# Dressing a Strand-Rich Face: A Two-Helix Binder, Change by Change

Let's begin with the surface our binder covers. Picture a face built mostly from strands, with greasy side chains pointing outward, lysines among them, and a few loops along the border. It belongs to a bacterial secretion system C-terminal sorting domain-containing protein. Domains of this family typically sit at the tail of secreted proteins and mark them for export.

The target sequence: MDVEDHNTIENGYYLEDPYPNPFNPVTTIKYDLPKSGFVEVIVYDILGRKIKSLVNEYKYAGSYEVNFDASNLSSGVYFYQLKTQTFVQTKKMVLVR

The starting binder: MKRTIDELEAELTRVGDRMMDILQQEGLLEEMPATMPEESKSPEYARLVKRYKALAAELEQAEREAQ

Modelled complex:
């Protein structure tokens, strides 16, 4: 018997797959915050190099979205990471130019 | 002889997926703000980094030539 919610939000935090994916050149990243706090959403290339900080601020609990515009980037695999004081999750996305 | 943009993209994605799998197996994905590639202990990962860089350069060149 599993008491944990296997395929859903961890303690109310949720980082969605980006839509569209693959994308060209814009995709939307949605996330849910169950509690207020400082939030970072950062895009990295697959080699760990920081590409862009999409969110770097205090936010109240709620549901959010942010657009990522990759017009100046090469096709490839990129990571995006939602990071708070108590939650970190990393997902990938594919740019197809 | 030349690989298409689609073929290069598919290879990049496959290599990137394997790199991500290795980092996940090592527990390194949560360390993303750090220099993630240098923290891997896998010889396979080091080889994949070189391959990814070469593929990315080839794809970038192919995209420039097509535009």
């Amino acid at each position: 018997m599993d008491v944990e919610d296997h395929n859903t939000i961890e303690n109310g935090y949720y980082l969605e797959d980006p839509y569209p994916n693959p994308f060209n050149p814009v995709t939307t990243i949605k996330y849910d915050l169950p509690k207020s706090g400082f939030v970072e959403v950062i895009v990295y290339d697959i080699l760990g190099r920081k590409i862009k900080s999409l969110v770097n601020e205090y936010k109240y609990a709620g549901s959010y979205e942010v657009n990522f515009d990759a017009s100046n980037l090469s096709s490839g695999v990129y990571f995006y990471q939602l990071k708070t004081q108590t939650f970190v999750q990393t997902k990938k996305m594919v740019l197809v130019r | 002889m030349k690989r298409t943009i689609d073929e290069l993209e598919a290879e990049l994605t496959r290599v990137g997926d394997r790199m991500m799998d290795i980092l996940q197996q090592e527990g390194l994905l949560e360390e993303m703000p750090a220099t993630m590639p240098e923290e891997s202990k896998s010889p396979e990962y080091a080889r994949l980094v070189k391959r990814y860089k070469a593929l990315a350069a080839e794809l970038e060149q192919a995209e420039r030539e097509a535009q």

The binder is a small protein with two helices joined by a long loop, and numbering runs along each chain. Helix 1 lays Met19 on the target's Ile46 and Met20 on Phe79, Lys91 and Lys92, while Asp17 forms a salt bridge with Lys92. In the loop, Met32 packs on Tyr44 and Phe79. Helix 2 brings Tyr52 to Ile46 and Val77, and Glu63 to Ser75.

A word of caution: the structures and the outcomes here are all computed, and nothing has been measured. Each trial changes the best design so far, which I call the parent sequence.

## Pro37Lys/Glu63Asn

Pro37Lys/Glu63Asn against the parent sequence: predicted worse. In the parent, the binder's loop residue Pro37 packs on the target's Leu47, and the side chain of Glu63, on helix 2, hydrogen-bonds to Ser75. The model can't place either replacement with confidence, so we see what is at risk, not what replaces it. One plausible reason is that Asn63 gives up the glutamate's negative charge. The parent stays as it was.

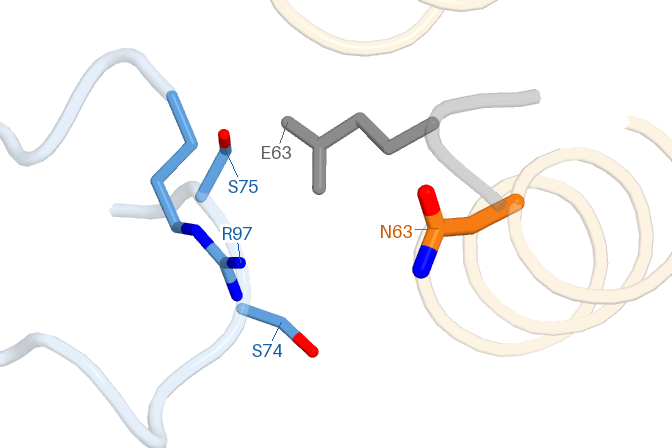
Glu63Asn on the binder near the target's Ser74, Ser75 and Arg97, with the old side chain in gray, the new one in orange and the target's residues in blue. In every panel, a dashed line is a polar contact in that particular model; some don't hold up in repeat predictions, and the text doesn't count them.

## Met32Ile/Glu63Ser

Adding Met32Ile/Glu63Ser to the binder should make binding weaker, by the model's reckoning. Met32 sits in the loop and rests on the target's Tyr44 and Phe79; Glu63 again holds Ser75. Neither new side chain settles into a trustworthy position. Isoleucine is greasy too, but shorter and branched, so it may not cover those two rings as the long methionine does. Serine also removes the acid at 63, and the pair can't tell us which loss matters more. Neither change is kept.

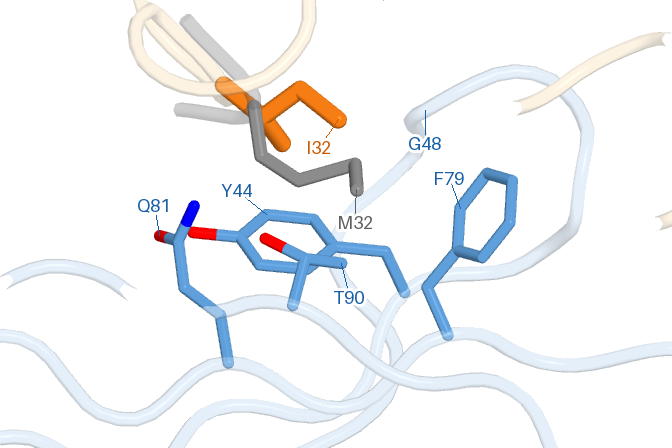
Met32Ile on the binder, with the target's Tyr44, Gly48, Phe79, Gln81 and Thr90.

## Met20Leu/Lys53Arg

From what the model says, Met20Leu/Lys53Arg likely diminishes binding. Met20, on helix 1, lies across Phe79, Lys91 and Lys92 of the target. Lys53, on helix 2, packs on Leu47. After the changes, no reliable contacts can be read at either position. Leucine is shorter than methionine and may reach less of that patch, whereas arginine at least preserves the positive charge at 53. The parent sequence carries on unchanged.

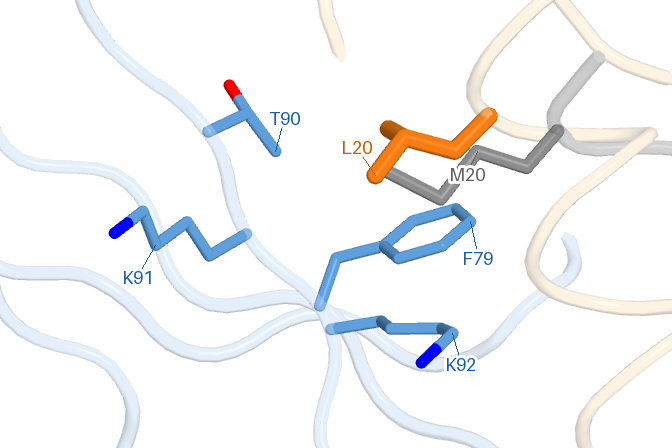
Met20Leu on the binder, with the target's Phe79, Thr90, Lys91 and Lys92.

## Leu29Tyr/Met32Ile

Re: Leu29Tyr/Met32Ile on this binder, the prediction is that it binds the target much more loosely. Both residues are in the loop. Leu29 makes a hydrogen bond to the target's Thr90 through its own backbone, and Met32 covers Tyr44 and Phe79. The model offers no dependable arrangement for Tyr29 or Ile32. A backbone bond doesn't need a leucine side chain as such, but a bulky tyrosine may disturb how the loop sits. We go back to the parent.

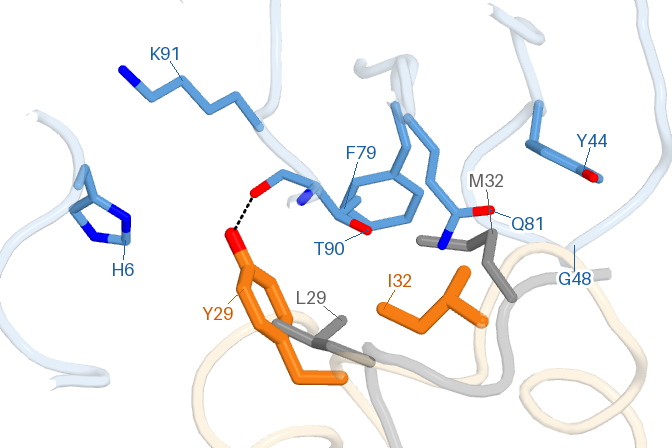
Leu29Tyr and Met32Ile on the binder, with the target's His6, Tyr44, Gly48, Phe79, Gln81, Thr90 and Lys91.

## Thr13Glu/Leu29Pro

With Thr13Glu/Leu29Pro in place, the target is predicted to be engaged worse than by the parent sequence. Thr13, on helix 1, only grazes the target's Val77 and Val94. Leu29 is the loop residue whose backbone bonds to Thr90. Both new residues are left without a clear placement. Proline restricts the backbone, which may upset that bond, though the pairing leaves glutamate's share open. Neither change goes forward.

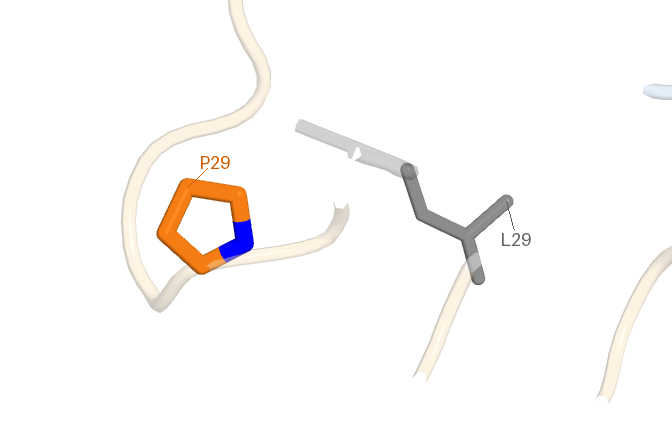
Leu29Pro, with the variant laid onto the earlier design's pose and no target residue close enough to be drawn.

## Glu9Trp/Met19Trp

Predicted affinity for the target after Glu9Trp/Met19Trp: reduced. Both positions are on helix 1. Glu9 packs on the target's Val96, and Met19 packs on Ile46. Tryptophan is greasy enough for such neighbors, yet neither copy finds a convincing position in the model. Size is a reasonable suspect, since two large, rigid ring systems now have to fit along one helix. The parent sequence holds its place.

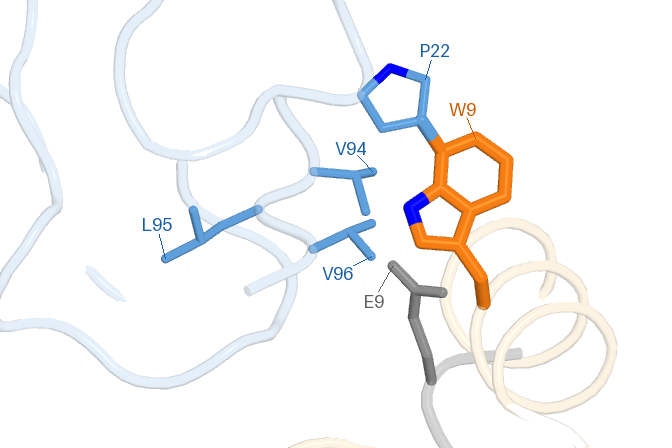
Glu9Trp on the binder, with the target's Pro22, Val94, Leu95 and Val96.

## Glu9Asp/Glu63Trp

Glu9Asp/Glu63Trp against the parent sequence: predicted worse. Here the contacts in question are Glu9 on Val96 and the side-chain hydrogen bond from Glu63 to Ser75. The model isn't sure where either new residue goes. Aspartate keeps the charge at 9 on a shorter chain. Tryptophan at 63 is the more drastic swap, trading an acid for a large aromatic, and that may be the costlier part. Both changes are dropped.

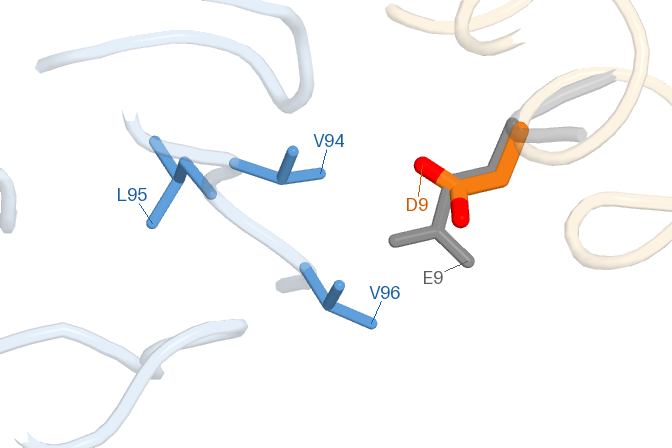
Glu9Asp, with the variant laid onto the earlier design's pose, near the target's Val94, Leu95 and Val96.

## Ala34Lys/Pro37Met

Adding Ala34Lys/Pro37Met to the binder should make binding no different, or very nearly so, according to the model. These are both loop positions. Ala34 just brushes the target's Gly48, and Lys34 makes no lasting contact. Pro37 packs on Leu47, and so does Met37. Over on helix 1, Thr13 now packs on Val94. Methionine is nonpolar, which suits a leucine neighbor and may be why that contact survives. A tie doesn't replace the parent, so these changes aren't carried forward.

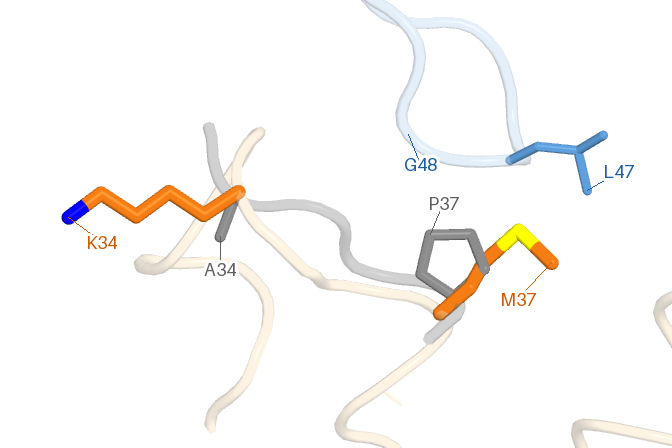
Ala34Lys and Pro37Met on the binder, with the target's Leu47 and Gly48.

## Met32Ile/Lys53Asn

From what the model says, Met32Ile/Lys53Asn likely diminishes binding. Met32 is the loop residue lying on Tyr44 and Phe79, and Lys53 is the helix 2 residue packing on Leu47. We get no confident view of either replacement. Isoleucine's shorter, branched shape could again leave the two aromatic residues less well covered. Asparagine is also shorter than lysine, and its part can't be separated out. The parent remains.

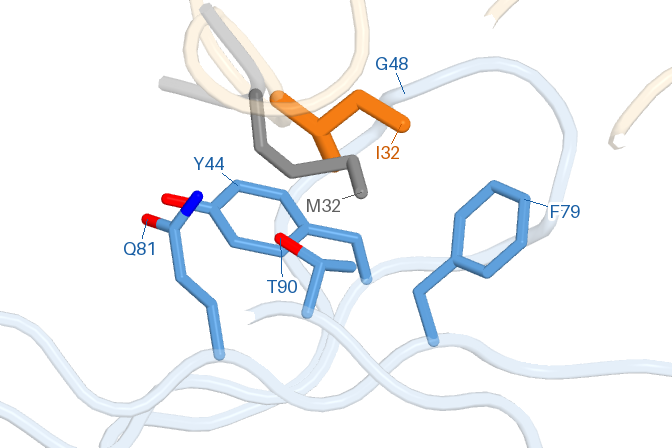
Met32Ile, with the variant laid onto the earlier design's pose, near the target's Tyr44, Gly48, Phe79, Gln81 and Thr90.

## Glu9Met/Glu63Met

Re: Glu9Met/Glu63Met on this binder, the prediction is that it binds the target more loosely. Glu9 packs on Val96 from helix 1, and Glu63 hydrogen-bonds to Ser75 from helix 2. Neither methionine can be placed reliably. At 9, a greasy side chain beside a valine sounds sensible on paper. At 63, methionine can't supply the charge or the side-chain hydrogen bond of glutamate, which may be what hurts. The parent sequence is kept.

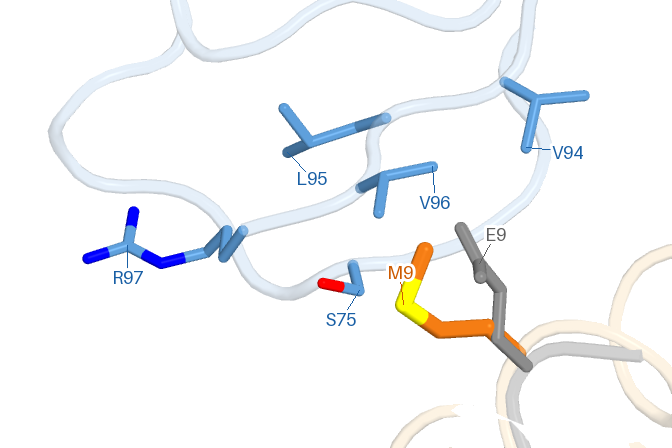
Glu9Met, with the variant laid onto the earlier design's pose, near the target's Ser75, Val94, Leu95, Val96 and Arg97.

## Leu12Phe/Gly16His

With Leu12Phe/Gly16His in place, the target is predicted to be engaged far worse than by the parent sequence. Both residues are on helix 1, and both have only slight contact to begin with: Leu12 with Ser75, Gly76 and Val77, and Gly16 with Ile46. The model gives no firm position for Phe12 or His16. Histidine brings a polar ring close to a greasy isoleucine, which is a doubtful match, but the larger Phe12 could matter as well. Neither is retained.

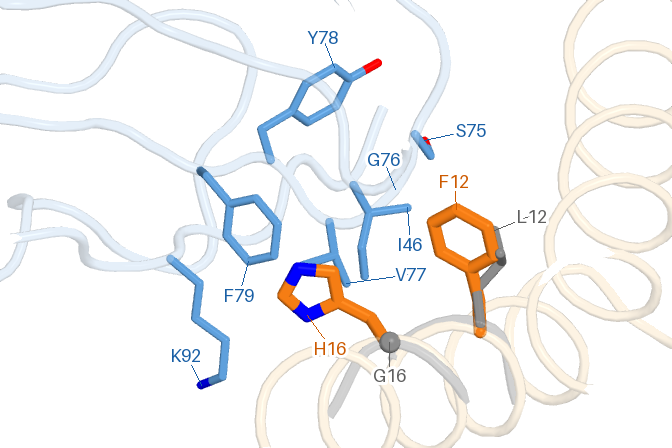
Leu12Phe and Gly16His, with the variant laid onto the earlier design's pose, near the target's Ile46, Ser75, Gly76, Val77, Tyr78, Phe79 and Lys92.

## Leu59Phe/Glu63Arg

Predicted affinity for the target after Leu59Phe/Glu63Arg: reduced. On helix 2, Leu59 packs on the target's Ser75 and Glu63 hydrogen-bonds to that same serine. The new contacts are too uncertain to read. Arginine reverses the charge at 63, and the target has its own arginine, Arg97, nearby, so repulsion is a fair guess. Phe59 is bulkier than leucine and may contribute. The parent goes on as before.

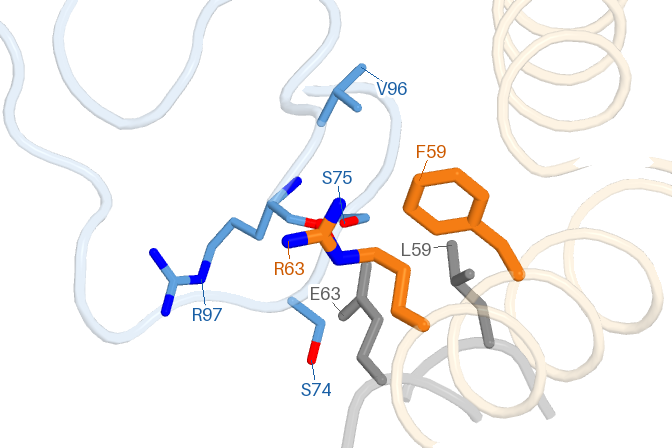
Leu59Phe and Glu63Arg on the binder, with the target's Ser74, Ser75, Val96 and Arg97.

## Leu29Lys/Leu59Ala

Leu29Lys/Leu59Ala against the parent sequence: predicted far worse. Leu29 supplies the loop's backbone hydrogen bond to Thr90, and Leu59 packs on Ser75 from helix 2. Both replacements lack a settled pose. Lysine swaps a greasy side chain for a charged one, and alanine leaves much less to pack with, so each could plausibly cost something. The trial can't divide the blame. We keep the parent.

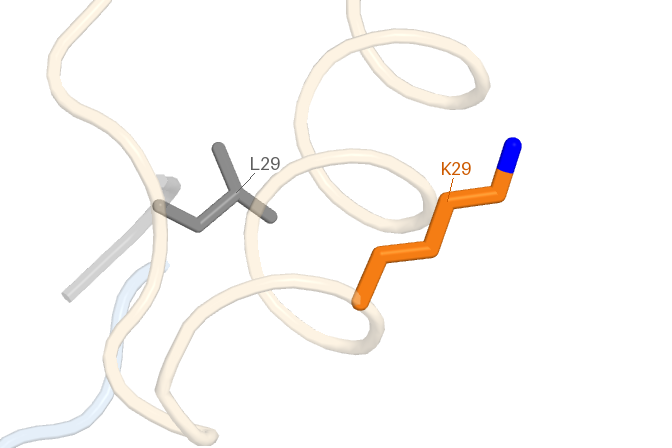
Leu29Lys, with the variant laid onto the earlier design's pose and no target residue close enough to be drawn.

## Met32Phe/Val49Asn

Adding Met32Phe/Val49Asn to the binder should make binding weaker, the model suggests. Met32 covers Tyr44 and Phe79, and Val49, on helix 2, packs on Leu47. Neither new side chain lands anywhere we can trust. You might expect phenylalanine to enjoy aromatic company, but it is more rigid than methionine and may not adapt to the same space. Val49Asn changes too, so that stays a guess. The parent sequence stands.

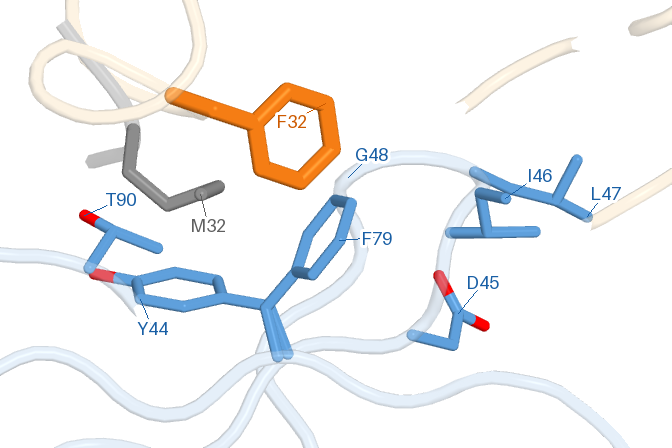
Met32Phe on the binder, with the target's Tyr44, Asp45, Ile46, Leu47, Gly48, Phe79 and Thr90.

## Glu9Asp/Gly16Asn

From what the model says, Glu9Asp/Gly16Asn likely diminishes binding. On helix 1, Glu9 packs on Val96, while Gly16 barely meets Ile46. The model doesn't resolve where Asp9 or Asn16 ends up. Asparagine adds a polar group beside the greasy Ile46, a poor chemical match that could account for some of the loss. Neither change joins the parent.

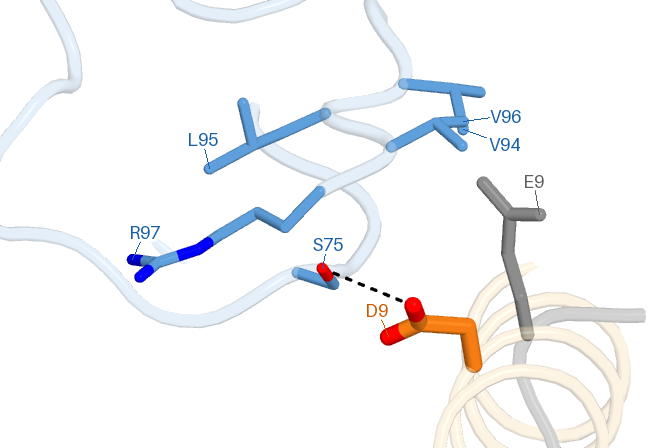
Glu9Asp on the binder, with the target's Ser75, Val94, Leu95, Val96 and Arg97.

## Met36Tyr/Val49Phe

Re: Met36Tyr/Val49Phe on this binder, the prediction is that it binds the target much more loosely. Met36, in the loop, has no steady contact with the target, and Val49 packs on Leu47 from helix 2. Both new aromatics are placed without confidence. They are much larger than what they replace at 49 and stiffer at 36, so crowding is possible, but the contacts don't explain so large a drop. The parent is unchanged.

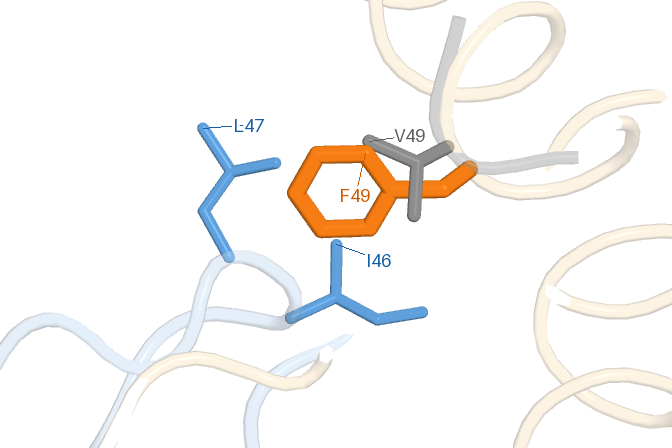
Val49Phe on the binder, with the target's Ile46 and Leu47.

## Gly16Val/Lys53Leu

With Gly16Val/Lys53Leu in place, the target is predicted to be engaged far better than by the parent sequence. On helix 1, Gly16 barely meets Ile46, whereas Val16 packs on Ile46, Val77, Phe79 and Lys92. On helix 2, Lys53 loses its packing on Leu47, and Leu53 finds no steady contact instead. Val49 lets go of Leu47 as well. Meanwhile Glu9 gains packing on Pro22 and Val94, and Glu63 adds a side-chain hydrogen bond to the backbone of Arg97.

Valine's greasy side chain suits this mostly nonpolar patch, which is a likely reason for the gain, although no trial tests it apart from Lys53Leu. Both changes are carried forward, and this is now the parent sequence.

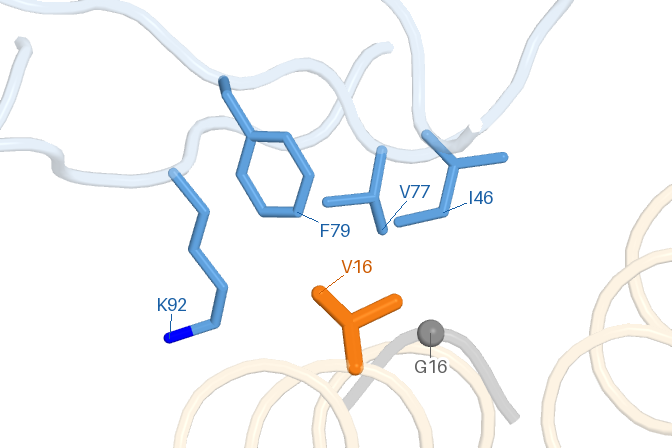
Gly16Val on the binder, with the target's Ile46, Val77, Phe79 and Lys92.

## Leu29Ile/Glu63Gln

Predicted affinity for the target after Leu29Ile/Glu63Gln: greatly reduced. In the new parent, Leu29 packs on Thr90 and bonds to it through its backbone. Glu63 hydrogen-bonds to Ser75 and to the backbone of Arg97, and packs on Arg97 too. This time we can see the alternative: the binder takes up a different pose. Ile29 packs on Phe79, while Gln63 hydrogen-bonds to the backbone of Asn72 and packs on that residue.

Glutamine is close to glutamate in size but has no charge, so losing the acid near Arg97 may help to release the original pose. The new parent keeps Leu29 and Glu63.

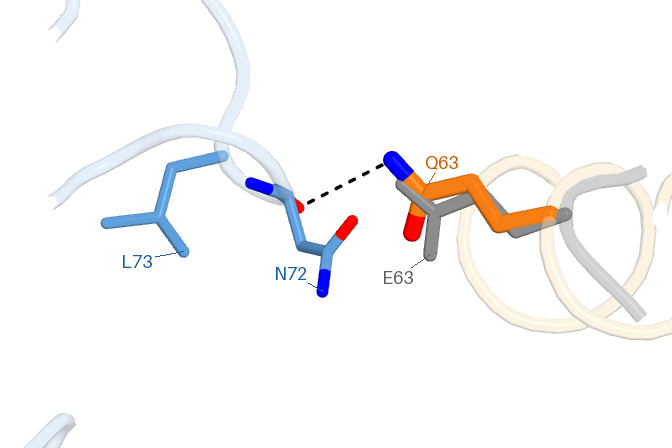
Glu63Gln, with the old binder laid onto the new pose, near the target's Asn72 and Leu73.

## Glu9Ala/Thr13Asp

Glu9Ala/Thr13Asp against the parent sequence: predicted better. Both are on helix 1. Glu9 packs on Pro22, Val94 and Val96, and Ala9 keeps only a light touch on the two valines. Thr13 has slight contact with Lys92 and Val94, whereas Asp13 forms a salt bridge with Lys92 and packs on Val94. Asp17 also packs on Lys92 now, while Glu63 loses its packing on Arg97.

Opposite charges attract, so the new pairing with Lys92 may outweigh the packing given up at 9. The two changes arrive together, so that remains an inference. Both are carried forward.

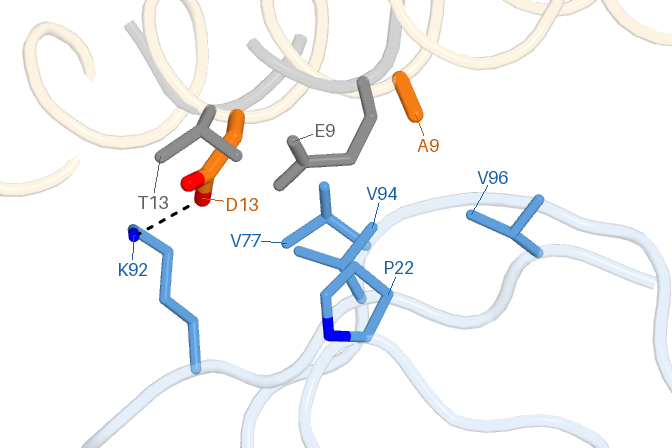
Glu9Ala and Thr13Asp on the binder, with the target's Pro22, Val77, Lys92, Val94 and Val96.

## The design we finish with

The best design overall is this last one, which is predicted to bind far better than the starting binder. It carries Glu9Ala, Thr13Asp, Gly16Val and Lys53Leu.

The final binder: MKRTIDELAAELDRVVDRMMDILQQEGLLEEMPATMPEESKSPEYARLVKRYLALAAELEQAEREAQ

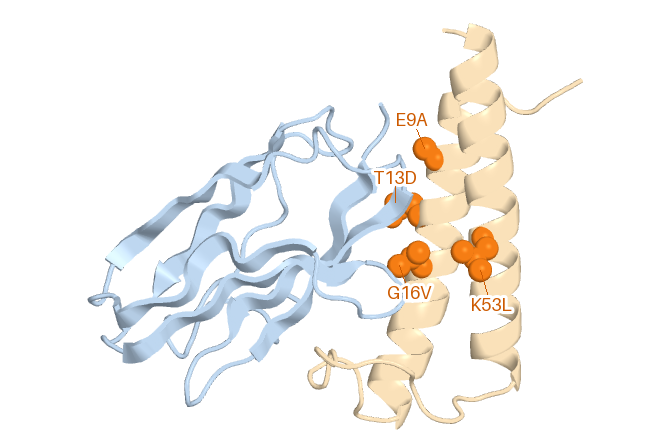
The whole final complex, with the target in pale blue, the binder in pale orange and the side chains that differ from the start as orange spheres.

## What this target wants from a binder

Start with helix 1, facing the strands. The predictions favor a compact, greasy side chain at 16, where valine packs on Val77, Phe79 and Lys92 in the final model. The polar histidine and asparagine both appear in losing pairs. Next to it, acids suit Lys92: Asp13 and Asp17 both form salt bridges with it. An acid at 13 is no guarantee, since Glu13 loses alongside Leu29Pro. Position 9 seems able to give up its packing, as alanine is accepted together with Asp13, while tryptophan, methionine and aspartate all sit in losing pairs.

Then keep the long, flexible methionines. Met19 covers Ile46, Met20 spans Phe79 and the lysines, and Met32 covers Tyr44 and Phe79. Every replacement tried at these positions is predicted to lose, though always with a partner change.

In the loop, hold on to Leu29, whose backbone bonds to Thr90. Tyrosine, proline, lysine and isoleucine all fail there in combination. On helix 2, keep Glu63 for Ser75 and the backbone of Arg97, because no substitute does well, not even the similar glutamine. Leu59, packing on Ser75, also looks worth keeping. Tyr52, which reaches Ile46 and Val77, is never tested.

The area around Leu47 looks more forgiving. Methionine is tolerated at 37, and the best design does without the Leu47 packing of Lys53 and Val49. That isn't a license for anything at all, since both asparagine and phenylalanine at 49 appear in losing pairs.

So the predictions favor greasy contacts over the strands, acids facing Lys92 and Arg97, and an undisturbed loop. They advise against polar groups beside Ile46, and against giving up the acid at 63.